Fitting a nanobody to a DUF4406 domain-containing protein

The site on this DUF4406 domain-containing protein posed a mixed chemical problem. Its helices and loops offered greasy side chains, charged groups and exposed backbone close together. Covering nonpolar surface generally pays, but any polar group stripped of water along the way needs a new hydrogen-bonding partner.

Target sequence: MKAMLSQPMGGKSDVEIVETRERAIAVLESKGYEVVNTLFTDEWYSSKSMAERGVVQVPLCFLAKSLENMSLCDAVYYCKGWEYARGCKIEHDAAVAYGLKIIYEEEN

Starting nanobody: QVQLQESGGGLVQPGSSLRLSCAASGFTFSNYEMAWVRQAPGKGPEWVSSISGDSKTIWYATSVKGRFSISRDNPSKTLYLQMNSLRPEDSAVYYCARIPLYPGPDSDYYRGQGTQVTVSS

Predicted complex (target, then binder):
């Protein structure tokens, strides 16, 4: 079983992003999921590739990558605050529309 | 908090040189690929150049290759763009940009306020 995470990133520090990511991965692995995590190693989404392809809407280009990763997954894990994050809301709509399992971060 | 502050722009004649600087704070500068992006009035943004955290991977747009040189000084958290043989079509606002480590549809694509470069006789 494979899962990806959906985490708010707007206005977040590197430390916050990493900590939120590590916490989400630990939860997913404890539930038996393999976490899909390929974003920074994919040359197609490098600055060089984006520039050569004429990408001007960088976060939207990253949405394309996110949806591609979702296509590999059985579930999506939504971190706290996802309801207020543009990208997370779009990912949530996609997961609902295509029938993926949805897991919400529980705070306790 | 992430802050990027560009400087070094100005009004110059064709064939002149300028050196742009970008002072970075609020993040581990050496971990991030950095870029220069420019935008002329009425046009979309254009990527100019990028440089990896360790300076080993550098990329230039075809329109500036051979004339522009990107560099960085990690101890001082500063990104540079040396612009030689400037042309009128290089006139734009130049932005320093931090490439996200964790790209996602919600990632912040940080740019500074920009510095104006105007090449005119």
């Amino acid at each position: 079983m494979k899962a990806m995470l959906s985490q708010p990133m707007g206005g977040k520090s590197d430390v916050e992003i990493v900590e939120t990511r590590e916490r989400a991965i630990a939860v997913l692995e404890s539930k038996g999921y393999e976490v899909v995590n390929t974003l920074f190693t994919d040359e197609w989404y490098s600055s060089k590739s984006m520039a050569e392809r004429g990408v001007v809407q960088v976060p939207l280009c990253f949405l394309a990558k996110s949806l591609e990763n979702m296509s590999l997954c059985d579930a999506v894990y939504y971190c706290k605050g996802w309801e207020y994050a543009r990208g997370c809301k779009i990912e949530h709509d996609a997961a609902v529309a295509y029938g993926l399992k949805i897991i919400y971060e529980e705070e306790n | 908090q992430v802050q990027l502050q560009e400087s070094g722009g100005g009004l110059v004649q064709p064939g002149s040189s300028l050196r742009l600087s970008c002072a970075a704070s609020g993040f581990t500068f050496s971990n991030y690929e950095m870029a220069w992006v420019r935008q002329a009035p009425g046009k979309g943004p254009e990527w100019v150049s990028s440089i990896s955290g360790d300076s080993k991977t550098i990329w230039y747009a075809t329109s500036v290759k051979g004339r522009f040189s990107i560099s960085r000084d990690n101890p001082s958290k500063t990104l540079y763009l040396q612009m030689n043989s400037l042309r009128p079509e290089d006139s734009a606002v130049y932005y320093c940009a931090r490439i996200p480590l964790y790209p996602g549809p919600d990632s912040d694509y940080y740019r500074g306020q920009g510095t104006q470069v105007t090449v005119s006789s």

Every structure here was predicted and every change in binding was computed from those structures, not measured. Residues are numbered sequentially along each chain, not by an antibody scheme.

In the starting nanobody, CDR1 residue Y32 hydrogen-bonded to target D14, while E33 and CDR2 residue S50 both bonded to target S47. Framework residues P45 and W47, with W59 of CDR2, covered parts of the target from K48 to V58. CDR3 reached target I17, F62 and L63, along with the backbone around G10 and R86. Each candidate was made from the best design so far, called the parent.

1. Y32W, in CDR1, was predicted to be strongly deleterious. The tyrosine had hydrogen-bonded to target D14, and with tryptophan the model found no reliable placement for the nanobody. A bulkier indole probably could not present a donor where the tyrosine hydroxyl had been.

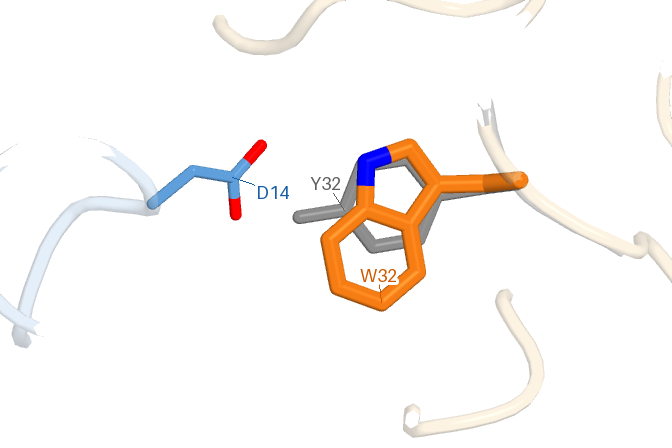
Y32W near target D14, laid onto the parent's pose, with the old side chain gray, the new one orange and target residues blue. Dashes in these pictures mark polar contacts in a single prediction; a bond that most other predictions lack is treated as absent in the text.

2. P100M, in CDR3, made the modelled interaction much weaker. The proline had no consistent target contact, yet the mutant lacked a dependable pose. Contacts did not explain this, though proline's rigid ring may have helped shape the loop.

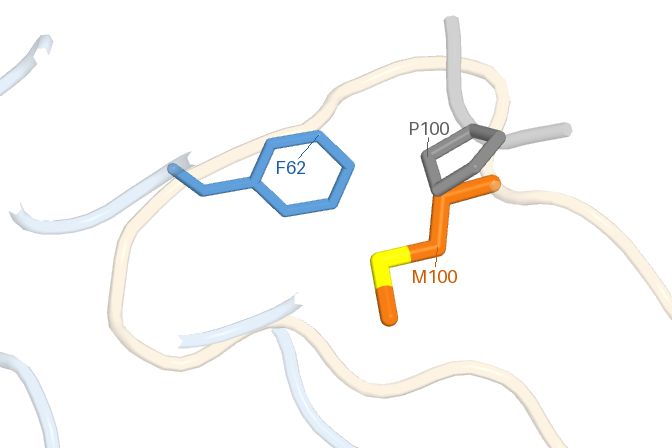
P100M shown with target F62.

3. T28K/G104F/P105Y, spanning CDR1 and CDR3, was far less likely to bind, by the model. T28 had made no regular contact, G104 had grazed target M9, P59 and F62, and P105 had rested against target F62 and L63. No convincing complex emerged. Two adjacent aromatic rings may have crowded the loop, but the three effects could not be separated.

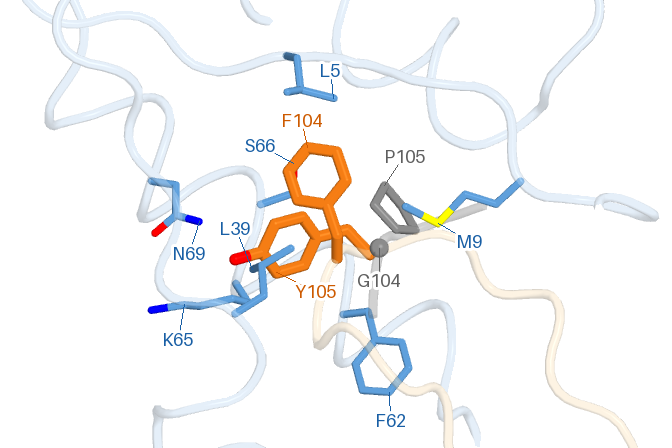
G104F/P105Y laid onto the parent's pose, among target M9, L39, F62 and S66.

4. E33T/S50H/P103Y, with a mutation in each CDR, was expected to reduce affinity sharply. It replaced both hydrogen-bonding partners of target S47 and a proline that lay against target F62. The binding geometry became uncertain, and any of these changes could have been responsible.

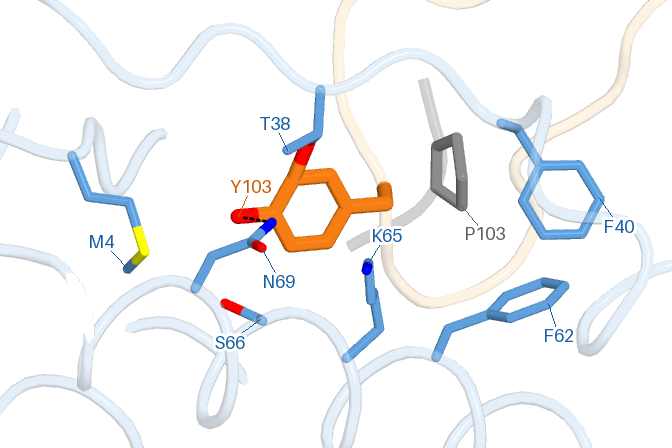
P103Y with target T38, F40, F62 and S66.

5. I99F, in CDR3, was predicted to be beneficial. Isoleucine had only brushed target S47, whereas phenylalanine packed against target S47, M50 and F62. The larger ring apparently reached a hydrophobic patch that the shorter side chain missed, outweighing the loss of binder Y109's contact with target V58. This candidate became the parent.

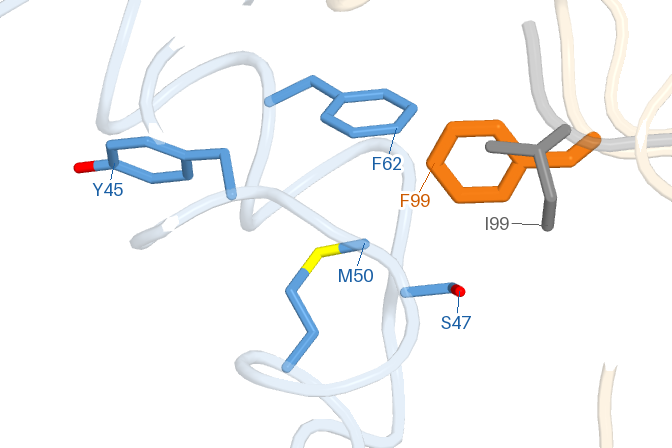
I99F among target Y45, S47, M50 and F62.

6. With Y102R/Y109W, both in CDR3, the modelled interaction got weaker. Y102 had lain against target M9, D14, I17 and V18, a mostly nonpolar surface that arginine merely skimmed. W109 did reach target V58, and new hydrogen bonds joined binder W47 to the backbone of target V55 and the backbone of binder P105 to target R86. However, P105 lost its contact with target F62. The lost packing seemed to cost more than these gains returned.

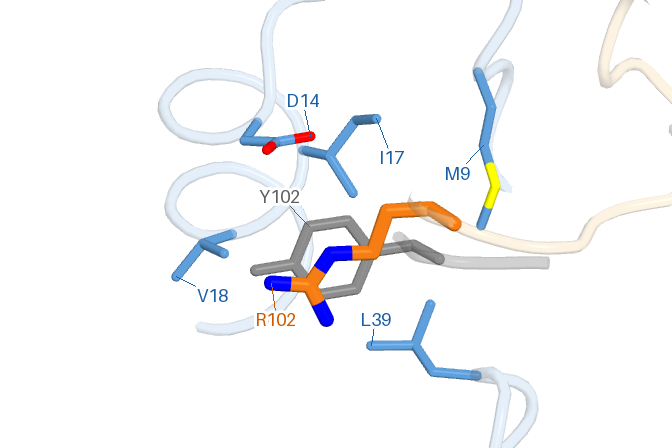
Y102R with target M9, D14, I17, V18 and L39.

7. F99D/Y110P, at the two ends of CDR3, was predicted to be very harmful. No trustworthy pose remained. Aspartate put a charge where the ring had met target M50 and F62, a plausible penalty. Y110 had hardly touched target G11, but proline there could also have distorted the backbone.

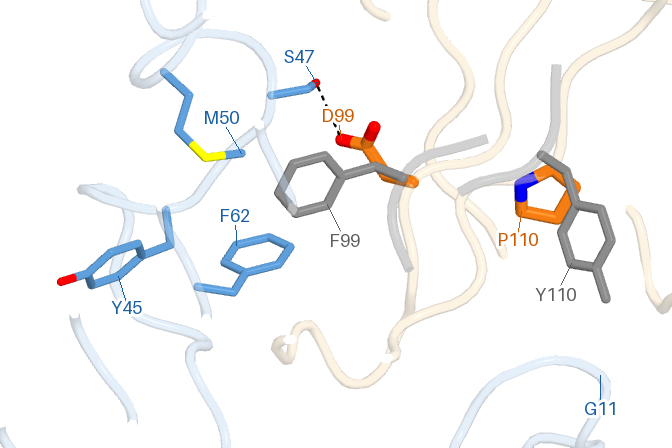
F99D/Y110P with target G11, S47, M50 and F62.

8. P105S/D108E/Y109F, all in CDR3, was expected to enhance affinity. S105 gave up some of the proline's packing but kept target L63 and hydrogen-bonded to target E91. The longer acid at 108 exchanged contacts with target G10 and G11 for a salt bridge to target R86. F109 settled against target V58 and P59, where the parent's tyrosine had no lasting contact. Binder D106 gained target P8 and a bond to the backbone of target M9 while losing one to C88, and binder W47 bonded to the backbone of target V55. Each new side chain appeared to suit its neighbors, but none could take sole credit. All three were carried forward.

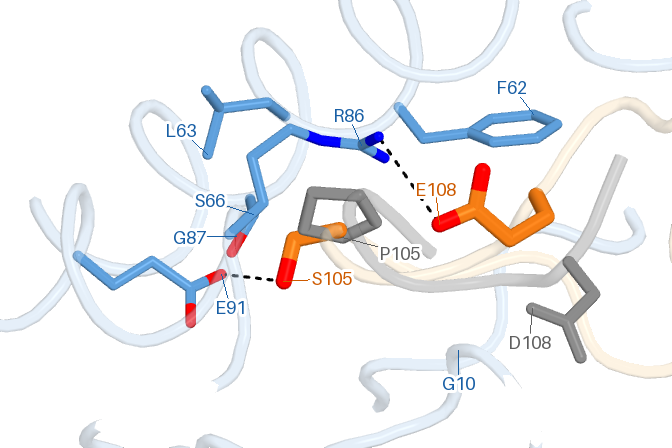
P105S/D108E with target G10, L63, R86 and E91.

9. S50A/Y102P, in CDR2 and CDR3, made the nanobody more likely to bind, by the model. Alanine surrendered the hydrogen bond to target S47, but binder W59 now bonded to and packed against that serine. P102 kept the tyrosine's contacts with target I17 and L39 while dropping D14 and V18, and binder P103 gained target T41. A substitute hydrogen bond and a stiffer loop may both have helped. The double mutant became the parent.

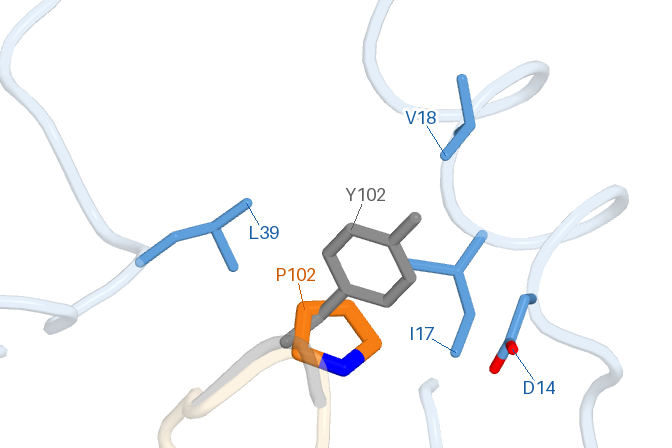
Y102P with target D14, I17, V18 and L39.

10. F109N, in CDR3, greatly weakened the modelled interaction. The phenyl ring had covered target V58 and P59, and with asparagine no reliable complex formed. A small polar amide was probably a poor match for those nonpolar side chains.

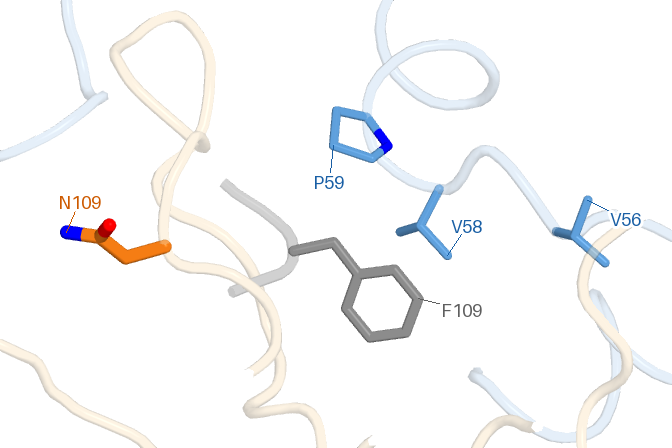
F109N laid onto the parent's pose, beside target V56, V58 and P59.

11. The CDR3 pair G104E/D106Y was predicted to be highly deleterious. Glycine had lightly touched target M9, T38, L39 and F62, whereas glutamate sat near the like charge of target D14. D106 had hydrogen-bonded to the target backbone at M9, G10, R86 and G87, and tyrosine traded that network for packing against target M9, F40, F62 and S66. The nanobody shifted, and binder P103 lost its backbone bond to target F40. Both repulsion and the missing bonds likely contributed.

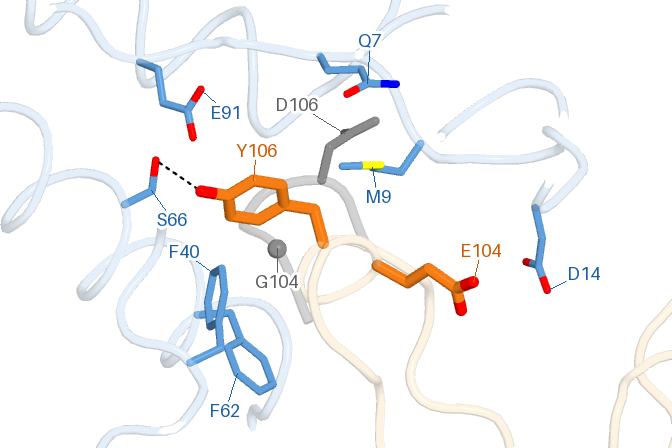
G104E/D106Y with target M9, D14, F40, F62 and S66.

12. G104L/Y110W, also in CDR3, was expected to reduce affinity substantially. Leucine packed against target M9, T38 and L39, while W110 lost the tyrosine's faint touch on target G11. Meanwhile binder P103 let go of target T41, and binder D106 of target P8 and G87. The leucine's new contacts may have come at its neighbors' expense.

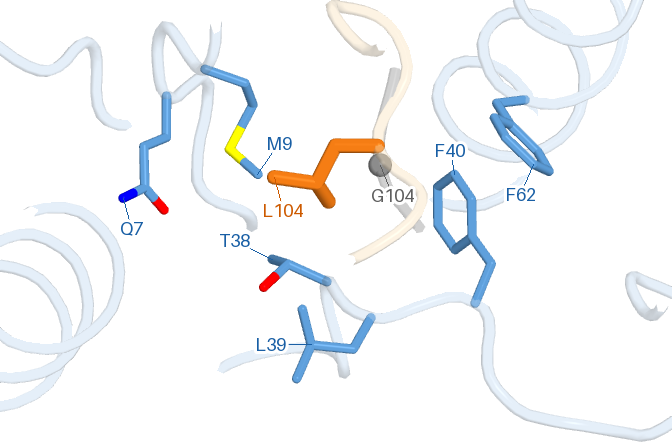
G104L among target M9, T38, L39 and F62.

13. G104F alone left the nanobody much less likely to bind, by the model. The ring packed against target M9, but binder D106 lost both its own packing there and a hydrogen bond to the backbone of target G10. This single mutation suggested that glycine's small size or backbone freedom let the rest of CDR3 sit snugly.

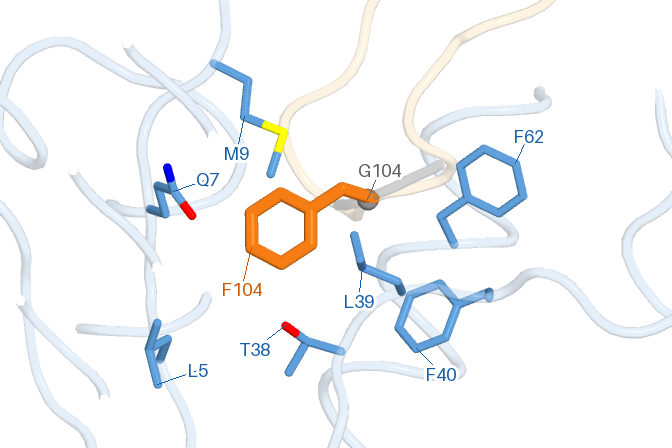
G104F with target Q7, M9, L39 and F62.

14. For F99I/P100R/P103F, in CDR3, the prediction was strongly harmful. I99 lost the ring's contacts. R100 left the proline's place on target V58 and F62 for a salt bridge with target D14 and a bond to the backbone of target K12. F103 met target M9, I17, R21 and L39 instead of F40, T41 and F62. The pose moved, separating binder W59 from target S47, and the new contacts evidently did not repay the old.

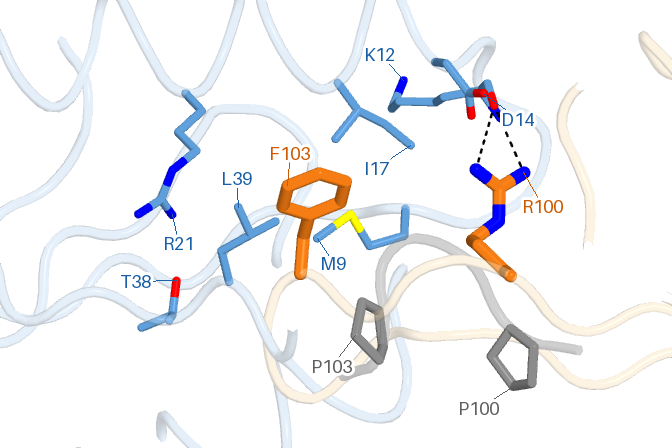
P100R/P103F with target M9, K12, D14, I17 and R21, the parent laid onto the new pose.

15. E33H/P103N/S107G, in CDR1 and CDR3, made the modelled interaction far weaker. E33 had bonded to target S47, and the backbones of binder P103 and S107 to target F40 and R86, respectively. The mutant could not be placed with confidence. Backbone bonds can survive a side-chain swap, so a floppier loop, lost proline packing or the missing glutamate might have been the cause.

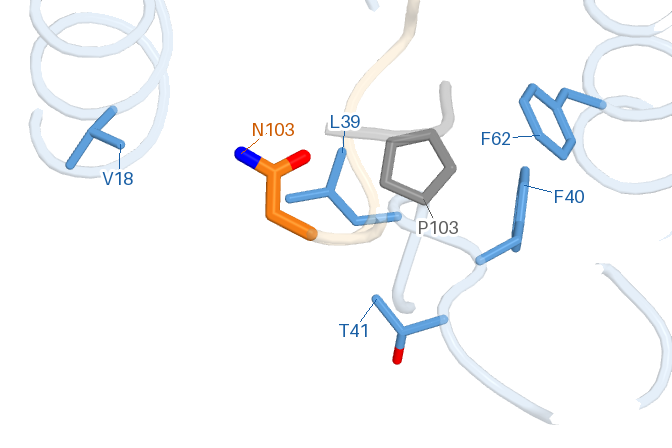
P103N laid onto the parent's pose, near target F40, T41 and F62.

16. A large drop in affinity was expected from D106V/F109Y, in CDR3. No dependable pose was found. Valine could not accept hydrogen bonds from the target backbone as a carboxylate can, and tyrosine added a hydroxyl to the ring that had covered target V58 and P59. The aspartate seemed the greater loss, although it was not mutated alone.

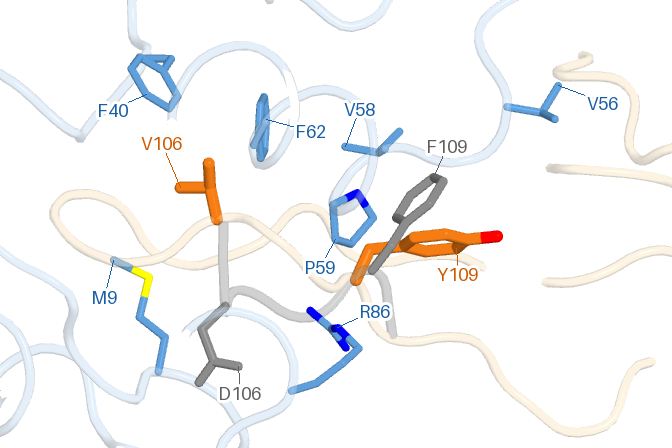
D106V/F109Y laid onto the parent's pose, with target M9, V58, P59 and R86.

17. G104R/F109N, in CDR3, was predicted to be severely deleterious. Arginine went beyond glycine's light touch, packing against target M9 and T38 and hydrogen-bonding to T38. N109 kept target P59 but not V58. Binder F99 lost target F62, and binder P103 lost target T41 and its backbone bond to target F40. Bulk at 104 again appeared to unsettle the loop, though F109N had already fared badly alone.

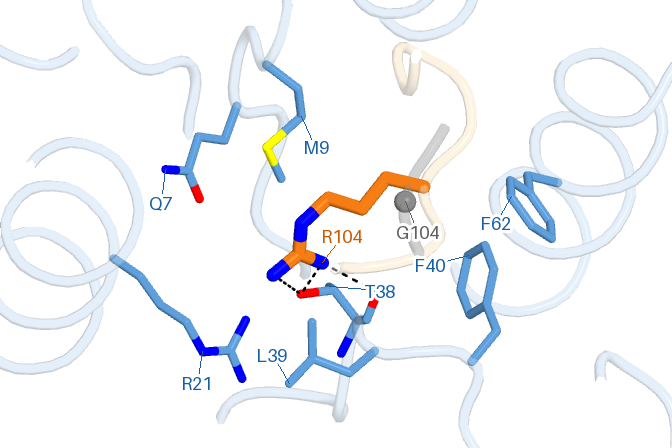
G104R with target M9, T38, F40 and F62.

18. F109L, in CDR3, made binding less likely, by the model. Leucine held target V58 but not P59, and framework residue P45 lost its contact with target V56. The penalty was milder than with asparagine, suggesting that hydrophobicity did part of the job here and the ring's breadth did the rest.

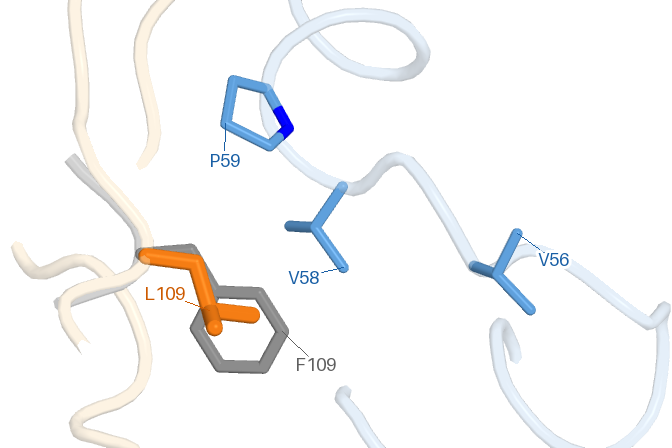
F109L beside target V56, V58 and P59.

19. With S107F/E108W/F109V, in CDR3, the modelled interaction became much weaker. The parent had held target R86 through the backbone of S107 and the charge of E108, while F109 covered target V58 and P59. The mutant had no credible pose. Added bulk, a lost salt bridge and a smaller hydrophobe were all possible reasons.

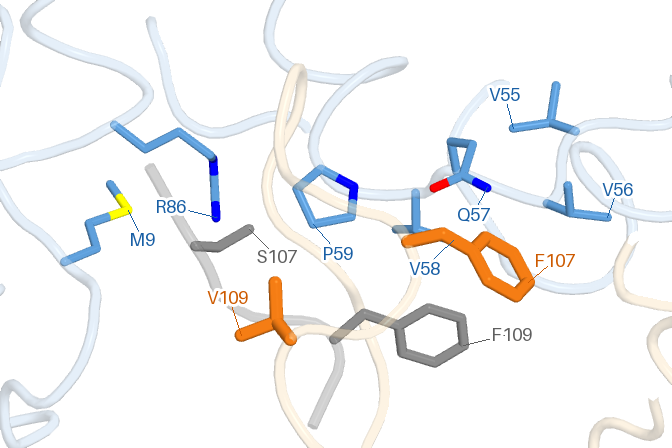
S107F/F109V laid onto the parent's pose, with target M9, V58, P59 and R86.

The best design overall was candidate 9. It carried S50A/I99F/Y102P/P105S/D108E/Y109F, had a confidently predicted interface, and was far more likely to bind than the starting nanobody, by the model.

Final sequence: QVQLQESGGGLVQPGSSLRLSCAASGFTFSNYEMAWVRQAPGKGPEWVSAISGDSKTIWYATSVKGRFSISRDNPSKTLYLQMNSLRPEDSAVYYCARFPLPPGSDSEFYRGQGTQVTVSS

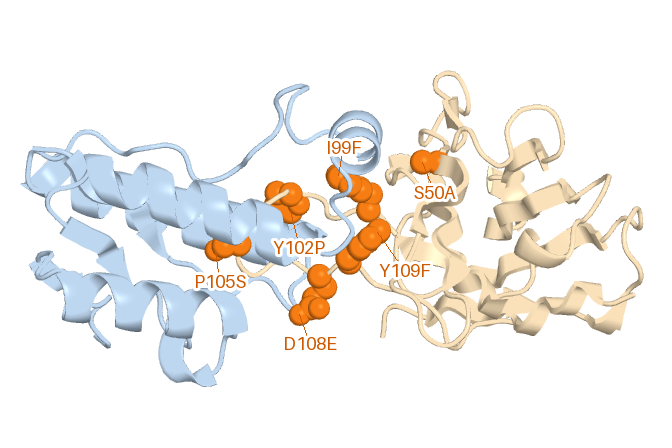
The whole final complex, with the target pale blue, the nanobody pale orange and the side chains that differ from the start as orange spheres.

On the target's nonpolar surface, the predictions favored phenylalanine at binder position 99, against target M50, V58 and F62, and at 109, against target V58 and P59. Single mutations supported both. Binder prolines 100, 102 and 103 added compact packing and perhaps stiffened CDR3, while P45, W47 and W59 extended the covered surface.

For the polar groups, the favored design placed binder D106 against the target backbone at M9, G10, R86 and G87. It also paired binder S105 with target E91, binder E108 with target R86, binder Y32 with target D14, and binder E33 and W59 with target S47. Apart from Y32, the evidence for these came from contacts or combined mutations.

The predictions argued against a large side chain in place of binder G104, a smaller or polar one at 109, tryptophan at 32 and methionine at 100. Less directly, they disfavored a charge at 99 or 102 and the loss of the aspartate at 106. Extra contacts at one position tended not to help when its neighbors lost their hold on the target backbone.